Student: How does a small helical binder grip a site where aromatic and aliphatic side chains sit among polar groups? It has to cover the greasy surface without leaving hydrogen-bonding groups stranded.

Tutor: That is the problem posed by this NTF2 domain-containing protein from Ceratocystidaceae, and our candidate is a 68-residue minibinder. Every structure and every effect on binding here is computed, not measured.

Student: The target sequence is: MATTAPNVLTSEMQTKLSSDGAHNFVEAYYHNLNSTSKNLDQFYVDSNTKYTTAQVKAQLVINGAAVGGPAAYLALVEAQGADFRYEVEAYDTHVINPSFAIAMPETGMQPKSSIMVQVTGKVNFGKGRDVFRKSFSEVFVLVPNWDAFSRNAPKNVRRFLVLSQNYRTLMD

The starting binder is: GREELEKYLSEIFDTVIKEGKEQGQNLNEIKINLLAVIVEYEDDKEADEILKELYKEATKELKEEAKQ

The predicted pose of the binder on its target:
């Protein structure tokens, strides 16, 4: 039987939590985009009552244009046509905003930082041998879903939510 | 007492806001940091109540500053 975890997450544990959170997010997000029954809402702070009560909304910039939320972004994704598929080629994760960890008591087991996730890949359009590809890159800022880290949290709840997203396609 | 707790929690909020502004954080980033403090104290009923009131006051002030 493993001993109980310490009352506070170490720096190493925070790094692992962020790395695992970013991996899980990227896998789920693009799987959802590639599915026939897409729903982006679950990935954004707009779906969480702590954030909505605090009047925090996700900020999306898509090819330089502000987009008014995940539903509006899904409409843009659907407007690309019926036959597309996102392929992630690489992503990098960076812990950001460590300031609130300094100002808070050291007794919490909650994540104490934001995560920047930089993703690059391709969007493939069409079927058969005439697939057209565009390169894309995007930067997400992810913040904790603190409801996912409580003792009584359901196991299948998103641990990190999108606070901001900046997406660009390469227009060669 | 409550007055001492309120002063202590207010100083934490002031620190978070000051540091956020110095780092160039936008309004949402500062809100996230304040919310993280609230979450850390959510099991202490008196602290939670105080912090939620401080949050309302602080974010009104920050929002008004952003309009100027």
């Amino acid at each position: 039987m493993a001993t109980t975890a310490p009352n506070v997450l170490t720096s190493e544990m925070q790094t692992k939590l962020s790395s695992d959170g970013a991996h899980n997010f990227v896998e789920a997000y693009y799987h959802n985009l590639n599915s026939t029954s897409k729903n982006l809402d679950q990935f954004y702070v707009d779906s969480n009552t702590k954030y909505t009560t605090a009047q925090v909304k996700a900020q999306l910039v898509i090819n330089g244009a502000a987009v008014g939320g995940p539903a509006a972004y899904l409409a843009l994704v659907e407007a690309q046509g019926a036959d597309f598929r996102y392929e992630v080629e690489a992503y990098d994760t960076h812990v950001i905003n460590p300031s609130f960890a300094i100002a808070m008591p050291e007794t919490g087991m909650q994540p104490k930082s934001s995560i920047m996730v930089q993703v690059t890949g391709k969007v493939n359009f069409g079927k058969g041998r005439d697939v057209f590809r565009k390169s894309f890159s995007e930067v997400f800022v992810l913040v904790p879903n603190w409801d996912a880290f409580s003792r009584n949290a359901p196991k299948n709840v998103r641990r990190f939510l999108v606070l901001s997203q900046n997406y660009r396609t390469l227009m060669d | 007492g409550r007055e001492e707790l309120e002063k202590y929690l207010s100083e934490i909020f002031d620190t978070v806001i000051k540091e956020g502004k110095e780092q160039g954080q936008n309004l949402n980033e500062i809100k996230i940091n304040l919310l993280a403090v609230i979450v850390e104290y959510e099991d202490d009923k008196e602290a939670d109540e105080i912090l939620k009131e401080l949050y309302k006051e602080a974010t009104k002030e920050l929002k008004e500053e952003a309009k100027q």

How do they meet?

Tutor: Mainly through the binder's second helix, which lies against target Y51, V56, F100, W146 and L163 and hydrogen-bonds to the backbone of target Q55 and K57. Each trial makes a replacement in the baseline, meaning the best binder so far.

Student: What does I32A do, in that second helix?

Tutor: Predicted affinity is higher, so it enters the baseline. Binder I32 packs against target Y51, V56 and L163, while alanine keeps only L163. Lost contacts don't explain a gain, but alanine favors helices, and its smaller size may let this one settle more comfortably.

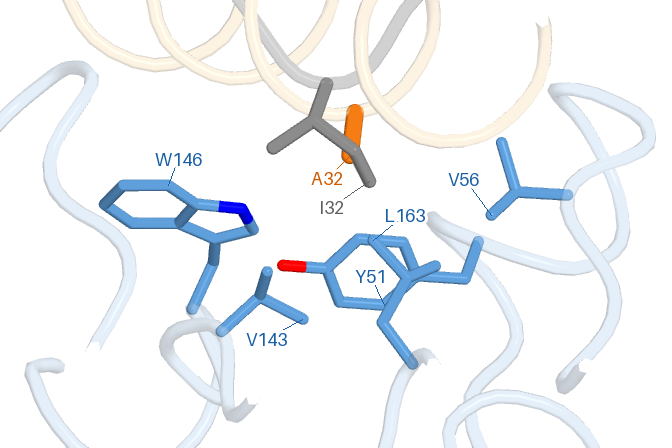
Binder I32A is shown with target Y51, V56 and L163, with the old side chain gray, the new one orange and target residues blue. Throughout, dashed lines are the polar contacts of just the one model drawn; a bond that most other predictions lack is treated as absent in the text.

Student: And Y55F, in the third helix?

Tutor: It is predicted to be harmful, and tyrosine stays. Both rings rest on target A54, but only tyrosine also hydrogen-bonds to that residue's backbone. The missing hydroxyl is the likely cost.

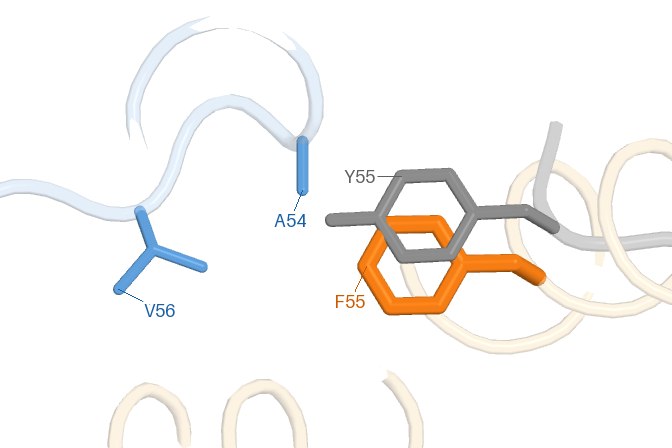
Binder Y55F is shown with target A54 and V56.

Student: What about A36I, back in the second helix?

Tutor: Predicted affinity drops, so we keep alanine. Either side chain packs against target W146, so the added bulk brings no new partner. A residue branched at its beta carbon may sit awkwardly here.

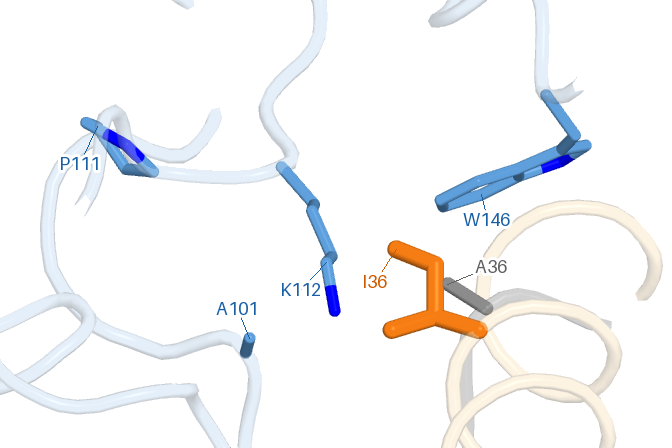
Binder A36I is shown with target A101, P111, K112 and W146.

Student: How does V39Y fare, a turn further along?

Tutor: Predicted affinity is far lower, and it is rejected. Binder V39 nestles against target K50 and W146, whereas the tyrosine variant has no reliable docked position. Perhaps the ring is too large for that space.

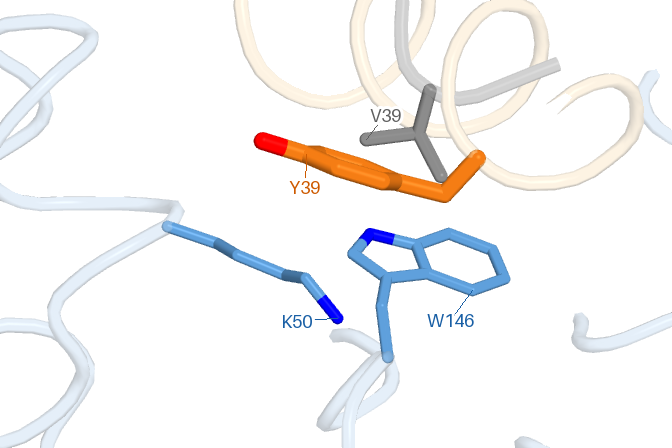
Binder V39Y is shown with target K50 and W146.

Student: What if K31E reverses a charge on the same helix?

Tutor: That is predicted to be very harmful, so lysine remains. Binder K31 hydrogen-bonds to the backbone of target Q55 and lies against V56. With glutamate, the binder cannot be placed with confidence. A carboxylate cannot donate a hydrogen bond to a backbone carbonyl, which may be why.

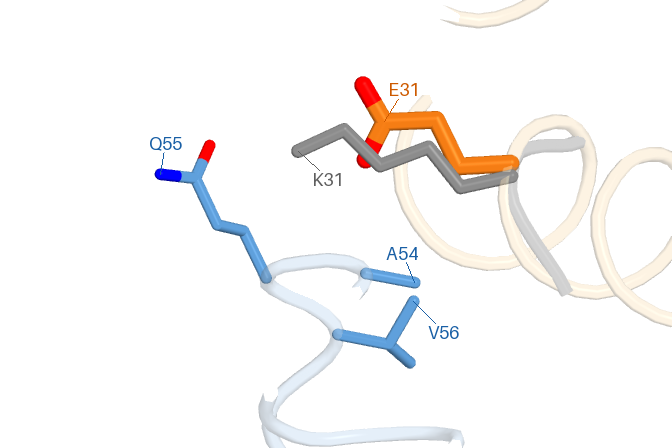
Binder K31E, laid onto the baseline's pose, is shown with target A54, Q55 and V56.

Student: And E61R, a charge reversal in the third helix?

Tutor: Predicted affinity rises, and E61R joins I32A in the baseline. Neither side chain touches the target consistently, so contacts offer no explanation. An effect on the binder's own helix or overall charge is possible.

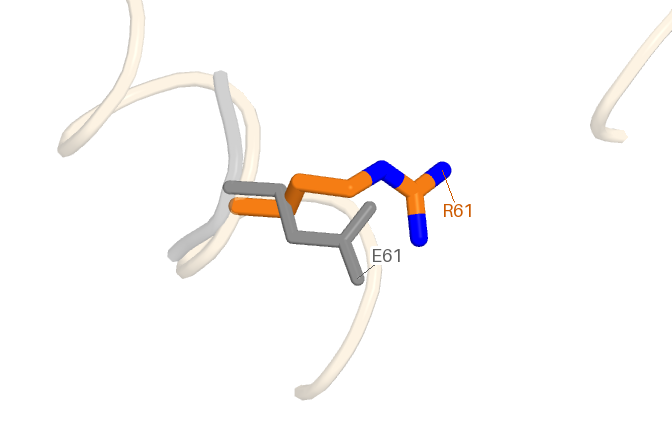
Binder E61R is shown with no target residue near enough to draw.

Student: What happens with Y8W, in the first helix?

Tutor: It is predicted to be harmless, but with no gain it isn't adopted. Neither ring makes lasting contact with the target, so the larger one apparently has nothing more to grip.

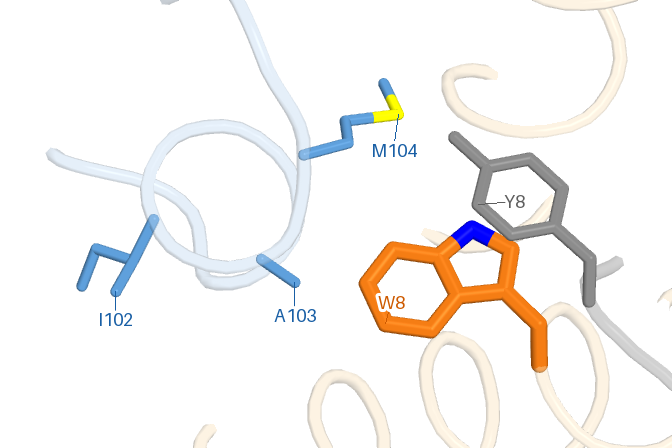
Binder Y8W is shown with target I102, A103 and M104.

Student: What about E40D, near the end of the second helix?

Tutor: Predicted affinity is lower, and glutamate stays. Binder E40 packs against and hydrogen-bonds to target T107, and forms a salt bridge with K112. Aspartate trades these for packing on target M104. It has the same charge but is one methylene shorter, so reach may matter.

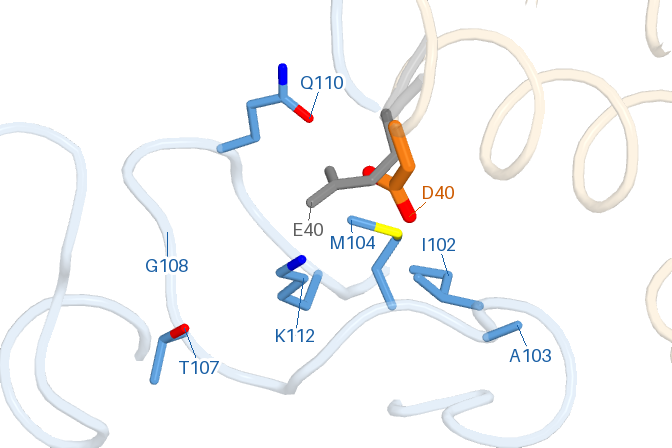
Binder E40D is shown with target M104, T107 and K112.

Student: And E29Q, early in that helix?

Tutor: This replacement is predicted to be helpful and is carried forward. Both side chains only graze target L163, though binder I12 now packs against target M104. A neutral amide may be easier than a charge to place beside leucine, but the local contacts don't settle it.

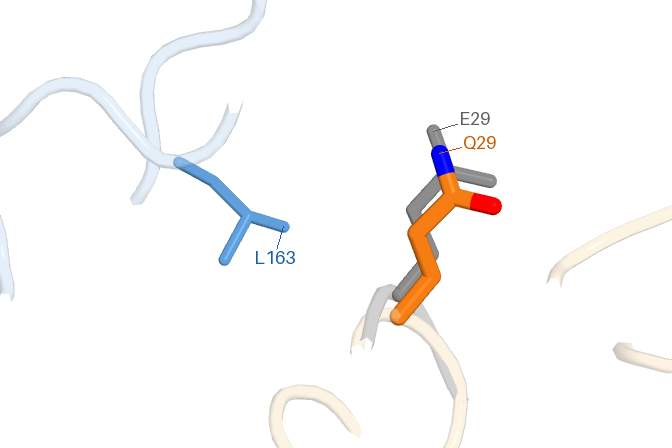
Binder E29Q is shown with target L163.

Student: What does A36V do?

Tutor: Predicted affinity falls sharply, and alanine is retained. In this baseline, binder A36 packs against target F100 and W146; with valine, no dependable complex emerges. Valine and isoleucine are both beta-branched, suggesting that branching fits poorly. Size alone wouldn't explain the larger loss with valine, and the baselines differ.

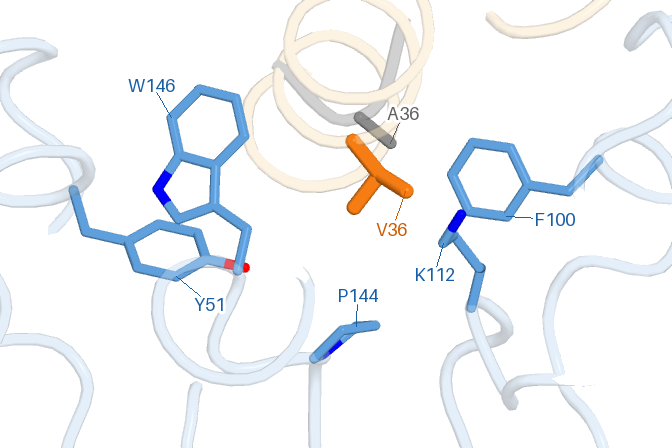
Binder A36V is shown with target Y51, F100 and W146.

Student: How about K31R, which keeps the positive charge?

Tutor: It is predicted to be harmful, so lysine stays. Arginine preserves the hydrogen bond to the backbone of target Q55 but loses the packing on V56. Elsewhere, binder Q25 gains a hydrogen bond to target N97, and binder I12 leaves target M104. Taken with K31E, this suggests the position needs both a donor and lysine's slender shape.

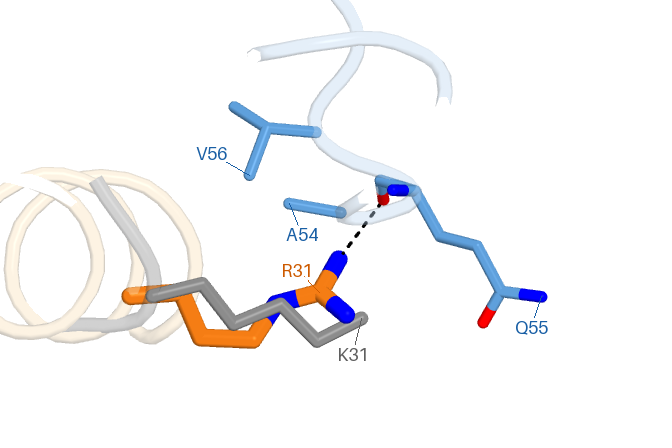
Binder K31R is shown with target A54, Q55 and V56.

Student: What about N33F, midway along the second helix?

Tutor: Predicted affinity goes down, and it is not kept. Binder N33 brushes target P98, S99 and F100. Phenylalanine lies against target S114 instead, and binder V37 loses touch with target M104. The ring seems to gain only a small polar partner while disturbing nearby packing.

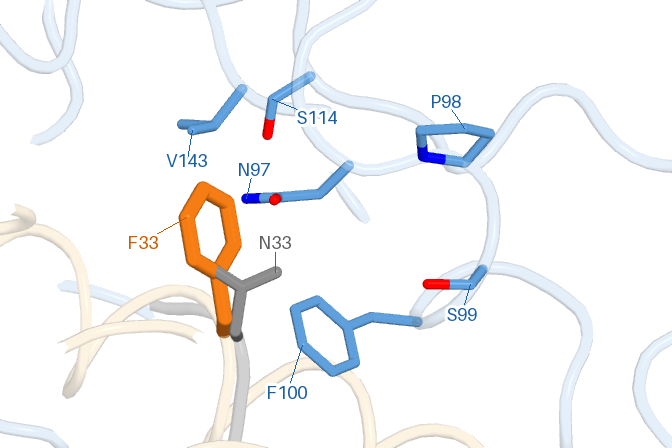
Binder N33F is shown with target P98, S99, F100 and S114.

Student: And V16P, in the first helix?

Tutor: Proline is predicted to be harmful, so valine remains. Binder V16 packs against target S99 and F100, whereas proline hardly reaches F100. The binder shifts position, and its V37 comes away from target M104. Proline lacks the amide hydrogen that a helix uses, so distortion is a plausible cause.

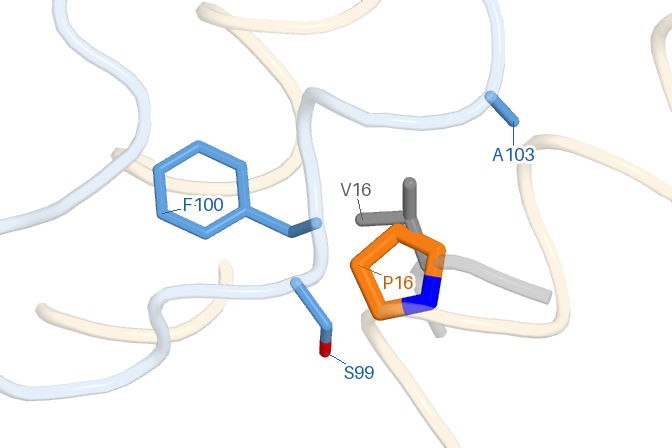
Binder V16P is shown with target S99, F100 and A103.

Student: What does N28L do at the start of the second helix?

Tutor: Predicted affinity is much lower, and asparagine stays. Binder N28 sits against target V56 and Q59 and hydrogen-bonds to the backbone of K57. The leucine variant yields no trustworthy binding arrangement. Leucine is similar in size but cannot make that bond, which suggests the amide is an anchor.

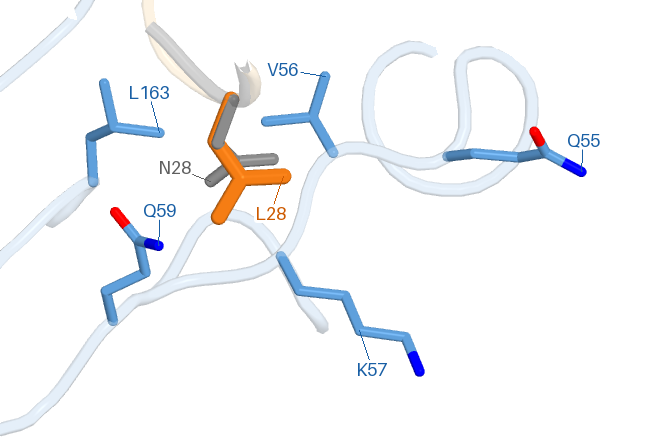
Binder N28L, laid onto the baseline's pose, is shown with target V56, K57 and Q59.

Student: What about E40D again, now that the baseline includes E29Q?

Tutor: Once more, predicted affinity is lower and it is dropped. Here binder E40 packs against target M104 and forms a salt bridge with K112. Aspartate keeps the bridge but loses the packing; binder I12 also leaves target M104, and binder L35 leaves target K50. The right charge appears insufficient with a shorter chain.

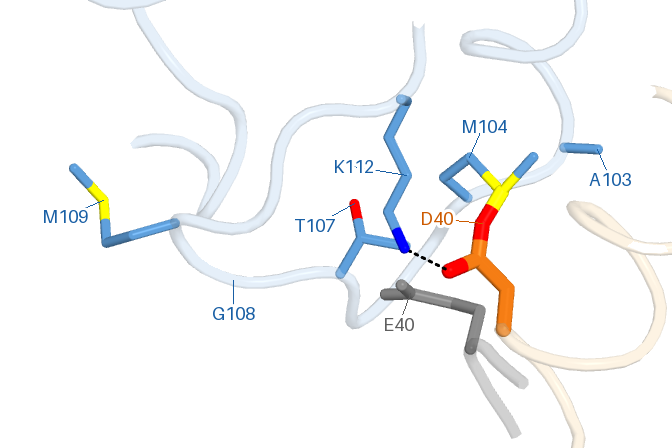
Binder E40D is shown with target M104, T107 and K112.

Student: And E42R, in the loop after the second helix?

Tutor: It is predicted to be strongly harmful, so glutamate remains. Binder E42 only skims target K50, yet the arginine variant has no convincing docked position. Repulsion from that lysine could contribute, though so faint a contact hardly explains so large a loss.

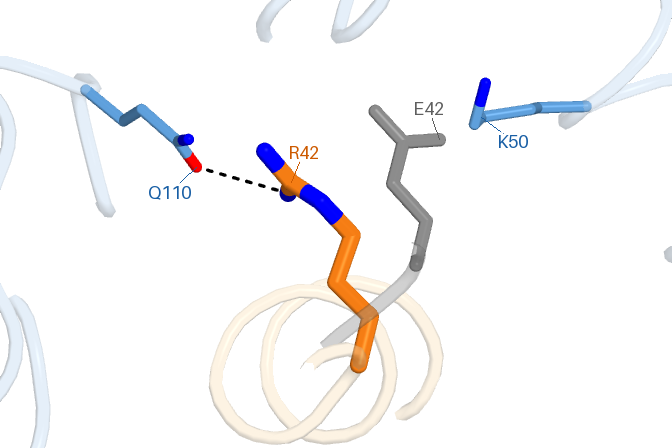
Binder E42R is shown with target K50 and Q110.

Student: How does E40Q fare?

Tutor: Predicted affinity is higher, and it enters the baseline. Glutamine keeps the packing on target M104 and exchanges the salt bridge with K112 for a hydrogen bond to target Q110, although binder I12 and V37 lose contact with target M104. Together with both E40D trials, this suggests that length and hydrogen bonding matter more here than negative charge.

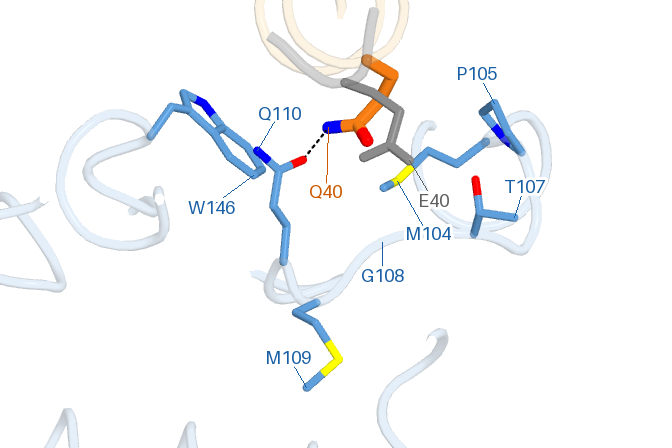
Binder E40Q is shown with target M104, T107 and Q110.

Student: Which design is best overall?

Tutor: The one carrying E29Q+I32A+E40Q+E61R. Its predicted affinity is far higher than the starting binder's, and its interface is modelled with confidence.

Its sequence is: GREELEKYLSEIFDTVIKEGKEQGQNLNQIKANLLAVIVQYEDDKEADEILKELYKEATKRLKEEAKQ

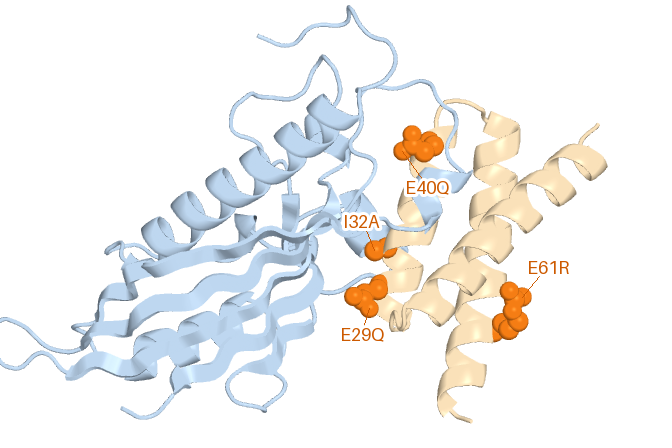
The final complex shows the target in pale blue and the binder in pale orange, with side chains that differ from the start as orange spheres.

Student: So what does this target want from a binder?

Tutor: The predictions favor a helix with compact nonpolar side chains at its center: binder A32 against target L163, A36 against F100 and W146, and V39 against K50 and W146. Binder L35 covers target K50, Y51 and A54, and binder V37 meets target F100, though neither is varied here.

Around that center, they favor hydrogen bonds to the target's backbone, from binder N28, K31 and Y55 to target K57, Q55 and A54 respectively. Neutral glutamine suits binder position 29, beside target L163, and position 40, where it reaches target M104 and Q110. Arginine is favored at binder position 61, for no clear reason.

On the binder, the predictions argue against beta-branching at 36, large rings at 33 and 39, proline at 16, aspartate at 40 and arginine at 42. They also disfavor glutamate or arginine at 31, and removing the hydrogen-bonding groups at 28 or 55.